The target was a ferredoxin, and the binder an antibody Fv. The site spanned two helical stretches and nearby loops, mixing charged side chains with aromatic ones.

Target sequence: MSVKLQPNMMQNAYDIKICEDYWAYDNESYYIAHVETVCEKYKISPQLLFETIGECFAYLDDVRCEYCGYVCPLQIPADIPYMRSKDSWCCEVCEHAVWREHNHR

Starting design: VH: QVQLVQSGAEVKKPGASVKVSCKASGYDITEKRINWMRQAPGQGLEWMGWISAKKGEEKYADKFQGRVTFTLDTSISTAYMELSRLRSDDTAVYYCARSIPNTYGFYYWGQGTLVTVSS VL: DVVMTQSPLSLPVTLGQPASISCRSSQSLLEHPPRKDLHWYLQKPGQSPQLLINKVSHRASGVPDRFSGSGSGTDFTLKISRVEAEDVGVYYCMQDLYSPYTFGQGTKLEIK

Modelled complex:
């Protein structure tokens, strides 16, 4: 249902709020307009915004790896409806392990 | 070994209904969606939708909404596609298919079921 | 609906020669983040389709390495480095990013 955030230990409350507002994107407006709105609210450049949100681990805990149960990491808000639309998901670690078992040799 | 085995060919009159079965073996049918496609003679493939045991969900392509129903009987590992109010342009080979883990495309396909609708 | 347009629709090829099949989508398939929801199938005469390439470039299990896929955005290509007799059939691209899932119209590969 909701995006979960795990901020970097070095991020302050201001940075956490920026991350929360970025990930509160509803996917109905244009993404660039959303970025501009957050940048204007906090008076930061897009570069600083993306550096700030890059320090915060965003994930879904209701989408899990079909092999190991790891939570689904997110890179952009559009990943939310995308990952929820999939039949199943396999994390990068398990994907590589499955490739070794099925496709090596 | 995973297999999808479909029911046999059907001949129907316009206005009738047809129900095609797809029996899964070699895996738990609740693991993955069963997708349905069709292919009119000499024509390309057309996706009709999917059914999932997870959350009891179905998705139908808009073109078929209201005429097609997917069902699942997990006790006999069988998926069904029922198409109603048949028209001559519903004449096609109907396929069930599913993916495998870490693959999004349809890896396993049934052998196909020819449904002929003739007036 | 996303329209998938293949070119050519008929592809006569001499044995041992390369072949290339183009697939163009009416909407980008790589908007956010890199999406790889483009797949290739081969339907040999009288058979069900079989998956050749999944996620643009990943060969399915058992598919020879003479098959390769590439592309991004709206333009995708399937290549066969050396065509063999067993490669005869109709090739389809398919996208499953947007509902409804849609196939290209098919490319019939024949040995001339």
């Amino acid at each position: 249902m909701s995006v979960k955030l795990q901020p970097n230990m070095m991020q302050n409350a201001y940075d956490i709020k920026i991350c929360e507002d970025y990930w509160a994107y509803d996917n109905e407006s244009y993404y660039i307009a959303h970025v501009e709105t957050v940048c204007e609210k906090y008076k930061i450049s897009p570069q600083l915004l993306f550096e700030t949100i890059g320090e915060c681990f965003a994930y879904l805990d209701d989408v899990r790896c079909e092999y190991c149960g790891y939570v689904c990491p997110l890179q952009i808000p559009a990943d939310i409806p995308y990952m929820r639309s999939k039949d199943s998901w396999c994390c990068e670690v398990c994907e590589h392990a499955v490739w070794r078992e099925h496709n090596h040799r | 070994q995973v297999q999808l085995v479909q029911s046999g060919a059907e001949v129907k009159k316009p206005g009738a209904s047809v129900k095609v079965s797809c029996k899964a073996s070699g895996y738990d049918i609740t693991e993955k969606r069963i997708n349905w496609m069709r292919q009119a003679p000499g024509q390309g493939l057309e996706w009709m939708g999917w059914i999932s045991a997870k959350k009891g969900e179905e998705k139908y392509a808009d073109k078929f909404q209201g005429r097609v129903t997917f069902t699942l009987d997990t006790s006999i590992s069988t998926a069904y596609m029922e198409l109603s109010r048949l028209r001559s342009d519903d004449t096609a080979v109907y396929y069930c298919a599913r993916s495998i883990p870490n693959t999004y495309g349809f890896y396993y396909w049934g052998q196909g079921t020819l449904v002929t609708v003739s007036s | 609906d996303v329209v998938m347009t293949q070119s050519p629709l008929s592809l006569p090829v001499t044995l041992g020669q390369p072949a290339s099949i183009s697939c163009r989508s009416s909407q980008s398939l790589l908007e956010h983040p890199p999406r790889k929801d483009l797949h290739w199938y081969l339907q040999k005469p009288g058979q069900s389709p079989q998956l050749l390439i999944n996620k643009v470039s990943h060969r399915a299990s058992g598919v020879p390495d003479r098959f390769s896929g590439s592309g991004s955005g709206t333009d995708f290509t399937l290549k066969i480095s050396r065509v063999e007799a067993e490669d005869v059939g109709v090739y389809y691209c398919m996208q499953d990013l947007y509902s409804p899932y849609t196939f290209g119209q098919g490319t019939k590969l024949e040995i001339k």

Structures and changes in binding alike came from computational modelling of the interface, and none was measured. Numbering is sequential along each chain. Binder residues are marked heavy or light, and unmarked residues belong to the target.

At the start, heavy K32 formed a salt bridge with E66, and heavy R33 and heavy K54 both paired with D87. Light R35 paired with D79, light K55 with E95, and light D37 with K86, while several light-chain side chains gathered around Y82.

Trial 1 combined heavy I100H with heavy N102G and was computed to be favorable. In CDR-H3, the isoleucine had made no lasting contact, and the histidine only grazed H102. Glycine gave up the asparagine's packing against C90 and E95 but kept the backbone hydrogen bond to E66, which needs no side chain. Light S61 also came to rest against H102. Neither edit could be credited alone, and both entered the working design.

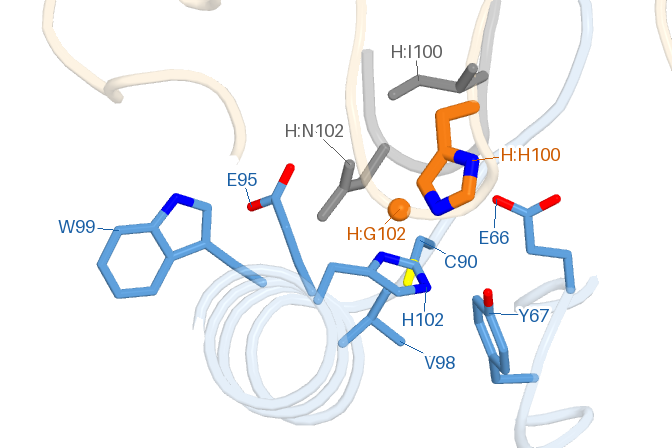
Heavy I100H and heavy N102G, with old side chains in gray, new ones in orange, and target residues including E66, C90, E95 and H102 in blue. Each close-up shows one of several predicted models, with close polar atoms joined by dashes; the description keeps to bonds found in a majority of the models.

Trial 2, light D37L with light S61N, was computed to be strongly unfavorable. The aspartate had hydrogen-bonded to Y82 and paired with K86, and the serine had touched H102. The variant could not be placed reliably on the target. Leucine can make neither of the aspartate's polar contacts, a plausible cause, though the two edits were not separated.

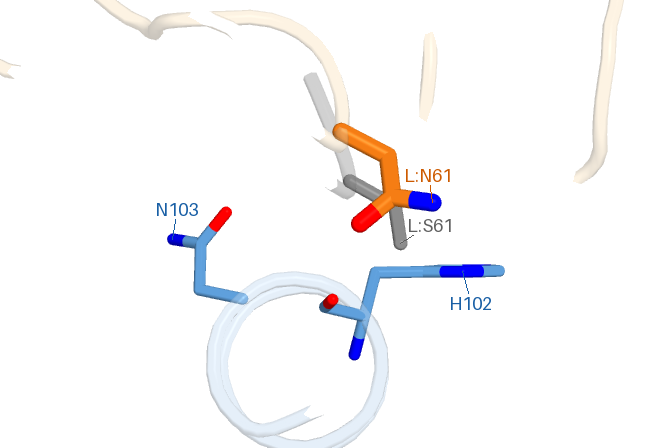
Light S61N beside target H102 and N103.

In trial 3, heavy R33E and heavy P101K gave a strongly unfavorable computed result. The arginine had held D87 by a salt bridge and hydrogen-bonded to the S85 backbone, while the proline had lain against Y67. No dependable pose emerged. Glutamate would be expected to repel D87, and losing proline may also have loosened CDR-H3.

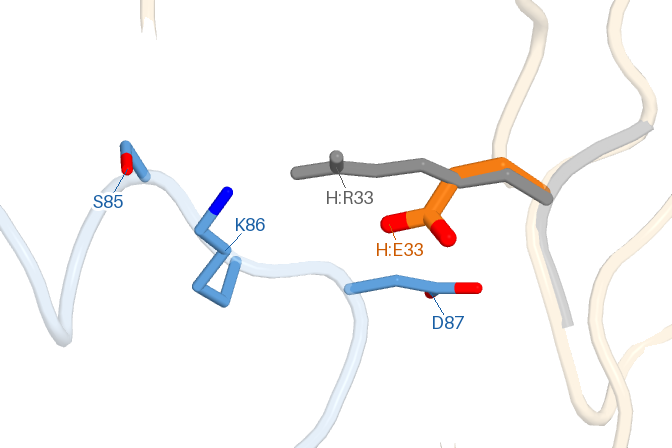
Heavy R33E near target S85, K86 and D87, with the variant laid onto the earlier design's pose.

Trial 4 made light E31V, which was computed to be neutral. Neither glutamate nor valine kept a lasting contact with the target, so removing this CDR-L1 charge apparently mattered little. The working design kept glutamate.

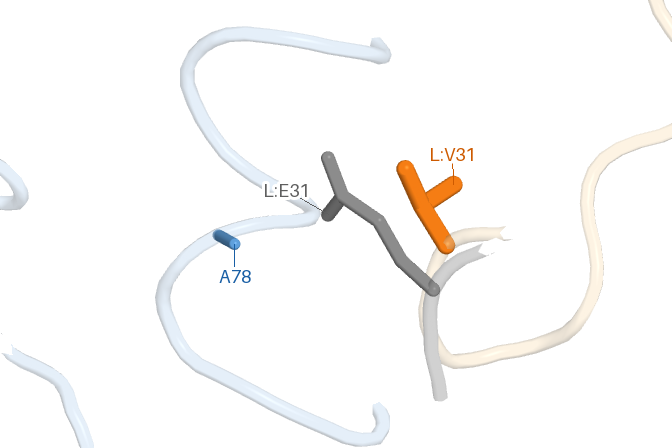
Light E31V near target A78.

Light P33R, in trial 5, was computed to be favorable. Proline had only rested against I76. Arginine kept that contact, added packing and a hydrogen bond with Q75, and formed a salt bridge with D79, while light H32 settled against A78. A long, positive side chain probably suited this edge because it could reach polar partners unavailable to proline. The edit was carried forward.

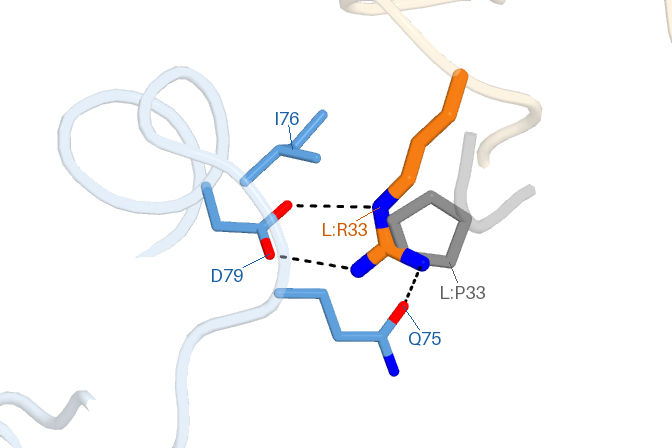
Light P33R with target Q75, I76 and D79, the old binder laid onto the new pose.

Trial 6 paired heavy R33K with light R33L, and the computed effect was strongly unfavorable. The heavy-chain arginine had engaged S85 and D87, and the light-chain one Q75, I76 and D79. With no trustworthy pose, the new contacts were unknown. Leucine cannot form a salt bridge, and lysine offers fewer hydrogen-bonding options than arginine, so both patches may have weakened.

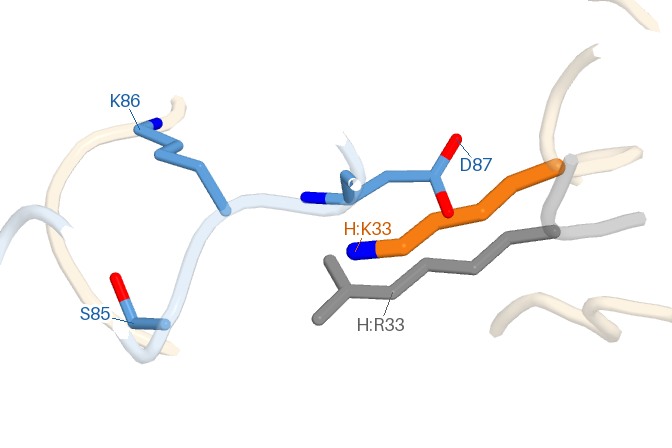
Heavy R33K beside target S85, K86 and D87.

Trial 7 introduced heavy T103D and was computed to be favorable. Threonine had only brushed H102. In a shifted pose, aspartate lay against K86 and D87, hydrogen-bonding through its own backbone to K86 and also bonding to the D87 backbone. Heavy K54 regained its bonds to D87, while heavy P101 left Y67 and heavy Y104 lost a hydrogen bond to C90. The benefit may have come from this reseating as much as from the new charge. The edit joined the working design.

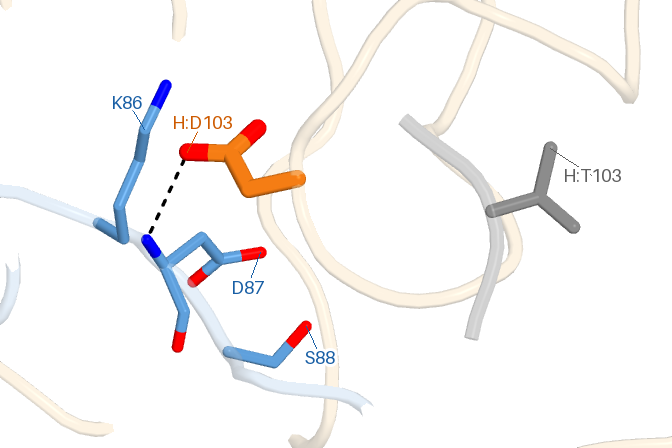
Heavy T103D with target K86, D87 and S88, the old binder laid onto the new pose.

For trial 8, light D37Y was computed to be strongly unfavorable. Tyrosine still touched Y82 but lost the aspartate's hydrogen bond to it and the salt bridge with K86. Heavy K54 also lost its salt bridge with D87, and new hydrogen bonds from heavy S52 and heavy Y104 evidently did not compensate. Either the added bulk or the missing charge could have been responsible.

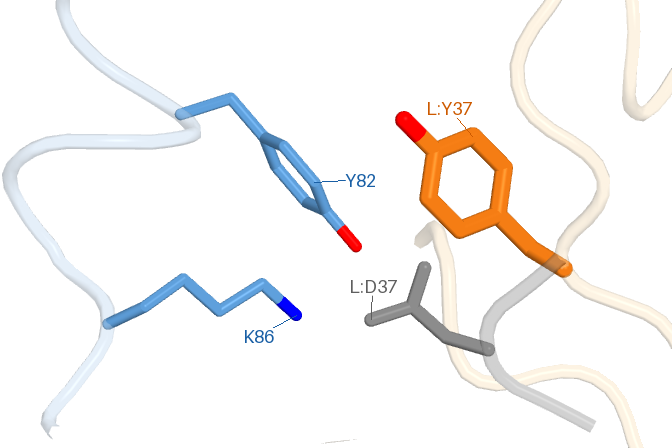
Light D37Y with target Y82 and K86.

Trial 9 tested light D37I, also computed to be strongly unfavorable. The smaller isoleucine likewise kept the packing against Y82 and lost both polar contacts, while hydrogen bonds elsewhere were both gained and lost. Together, these single edits suggested that the position depended on the carboxylate, which could serve Y82 and K86 at once.

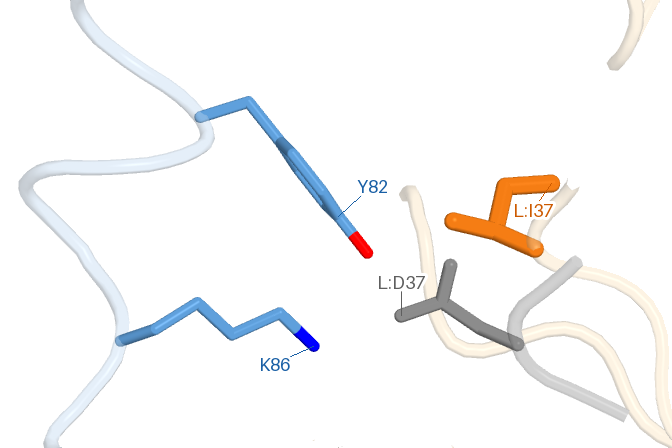
Light D37I with target Y82 and K86.

Heavy H100L and light R35V, combined in trial 10, were computed to be unfavorable. In the working design, the histidine by now hydrogen-bonded to Y67 and lay against V98 and W99. Leucine touched V98 and H102 but made no hydrogen bond. Valine lost the arginine's salt bridge with D79 and its packing against Y82. Each edit removed a polar contact, so either could have contributed.

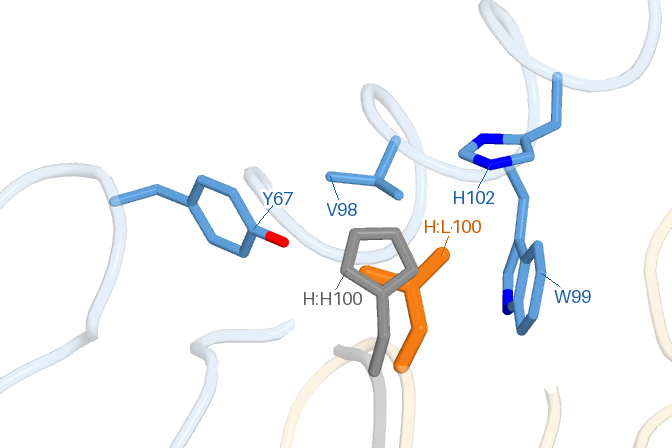
Heavy H100L among target Y67, V98, W99 and H102.

Trial 11 joined heavy S99D to heavy G102H, with a strongly unfavorable computed outcome. Serine had only skimmed D87, and the glycine backbone had hydrogen-bonded to E66 and S88. The variant found no convincing placement. Aspartate may have been repelled by D87, or histidine may have crowded a loop lying close to the target, although asparagine had fitted there in the starting pose.

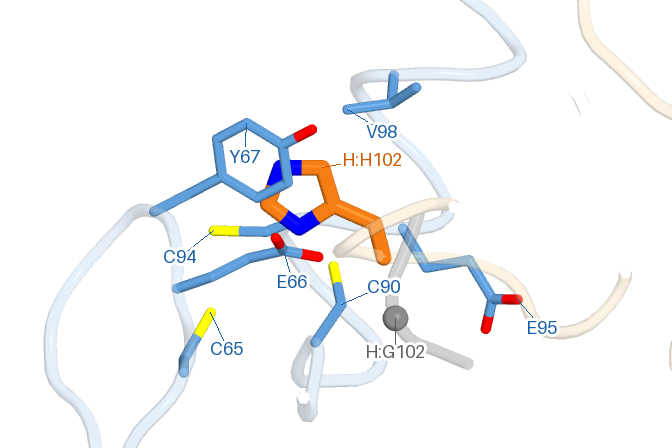
Heavy G102H near target E66, Y67, C90 and E95, with the variant laid onto the earlier design's pose.

In trial 12, heavy R33K with heavy Y107V was computed to be unfavorable. Lysine preserved the hydrogen bonds to S85 and D87 but not the salt bridge, and valine lost the tyrosine's contact with W99. Heavy K54 also lost its salt bridge, and the negative charge of heavy D103 sat close to D87. Positive charge alone seemed not to reproduce arginine's role, though the missing ring could equally have mattered.

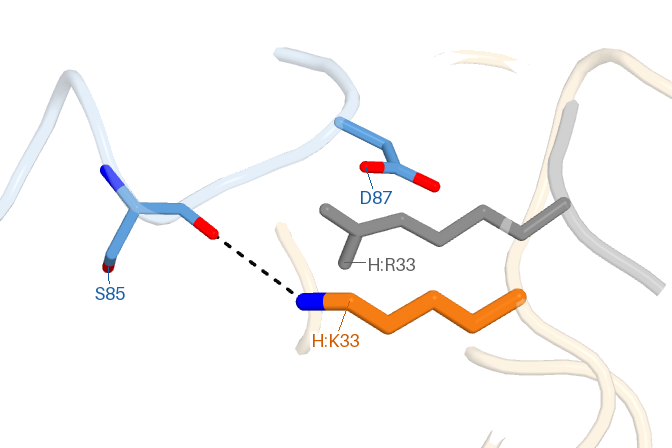
Heavy R33K beside target S85 and D87.

Trial 13, heavy R33G with heavy Y107F, was computed to be strongly unfavorable. Glycine removed the side chain that had engaged S85 and D87, whereas phenylalanine retained a ring like the one that had met W99. That made the glycine the likelier cause, but there was neither a reliable pose nor a single-edit variant to confirm it.

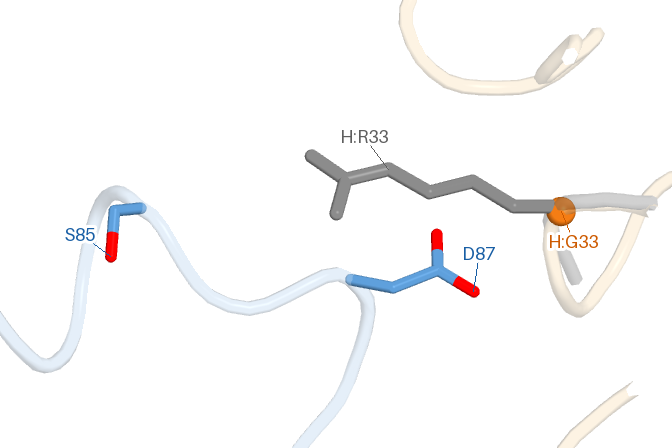
Heavy R33G near target S85 and D87, with the variant laid onto the earlier design's pose.

The computed effect of light H32Y, in trial 14, was neutral. Tyrosine kept the histidine's contact with A78 and also reached target Y31. The extra packing brought no evident benefit, for reasons the contacts did not reveal, and histidine stayed.

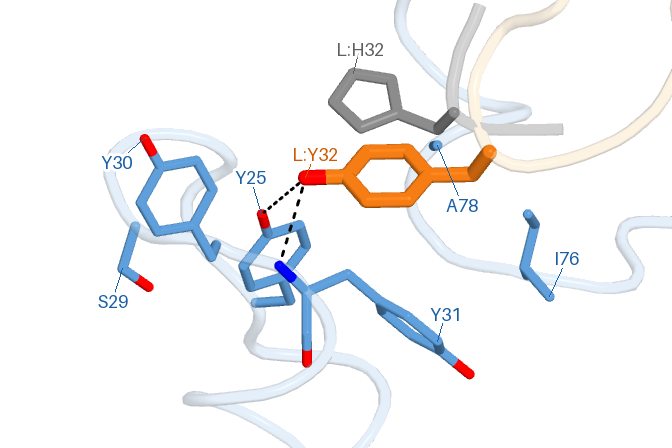
Light H32Y with target residues including Y31, I76 and A78.

Trial 15 combined heavy K32R with light E31F and was computed to be unfavorable. Arginine kept the salt bridge with E66 but lost the lysine's hydrogen bond and packing with S88. The glutamate had by now come to touch Y82, and phenylalanine spread across A78, P81 and Y82. Heavy H100 also lost its contacts with Y67 and V98. The wider hydrophobic contact apparently did not offset these losses, though neither edit was tested alone.

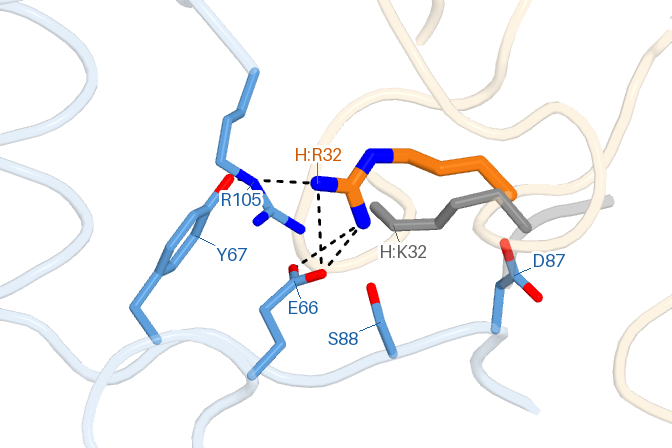
Heavy K32R with target residues including E66, D87 and S88.

The best design overall was the working design from trial 7, carrying heavy I100H, heavy N102G, heavy T103D and light P33R. It was computed to be far more favorable than the start, with moderate confidence in its predicted interface.

Final design: VH: QVQLVQSGAEVKKPGASVKVSCKASGYDITEKRINWMRQAPGQGLEWMGWISAKKGEEKYADKFQGRVTFTLDTSISTAYMELSRLRSDDTAVYYCARSHPGDYGFYYWGQGTLVTVSS VL: DVVMTQSPLSLPVTLGQPASISCRSSQSLLEHRPRKDLHWYLQKPGQSPQLLINKVSHRASGVPDRFSGSGSGTDFTLKISRVEAEDVGVYYCMQDLYSPYTFGQGTKLEIK

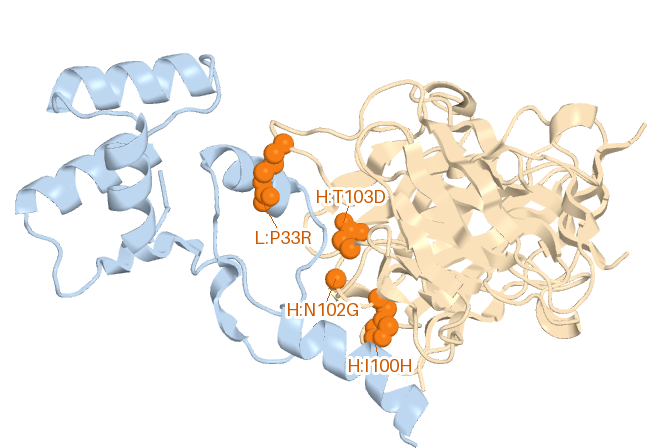
The whole final complex, with the target in pale blue, the binder in pale orange, and side chains that differ from the start as orange spheres.

The predictions favored a binder that matched the target's charges. The clearest cases, from single edits, were aspartate at light 37, facing Y82 and K86, and arginine at light 33, facing Q75 and D79. Paired edits supported, less directly, arginine at heavy 33 for D87, lysine at heavy 32 for E66 and S88, and arginine at light 35 for D79 and Y82. In CDR-H3, the preferred arrangement had heavy H100 bonding to Y67, heavy G102 and heavy D103 making backbone hydrogen bonds to the target's loops, and heavy P101 and heavy Y107 against W99.

The predictions disfavored replacing salt-bridging residues with hydrophobic ones, as well as variants with an acid at heavy 33 or heavy 99, or a ring at heavy 102. More hydrophobic side chains at light 31 and light 32 brought no predicted gain in binding.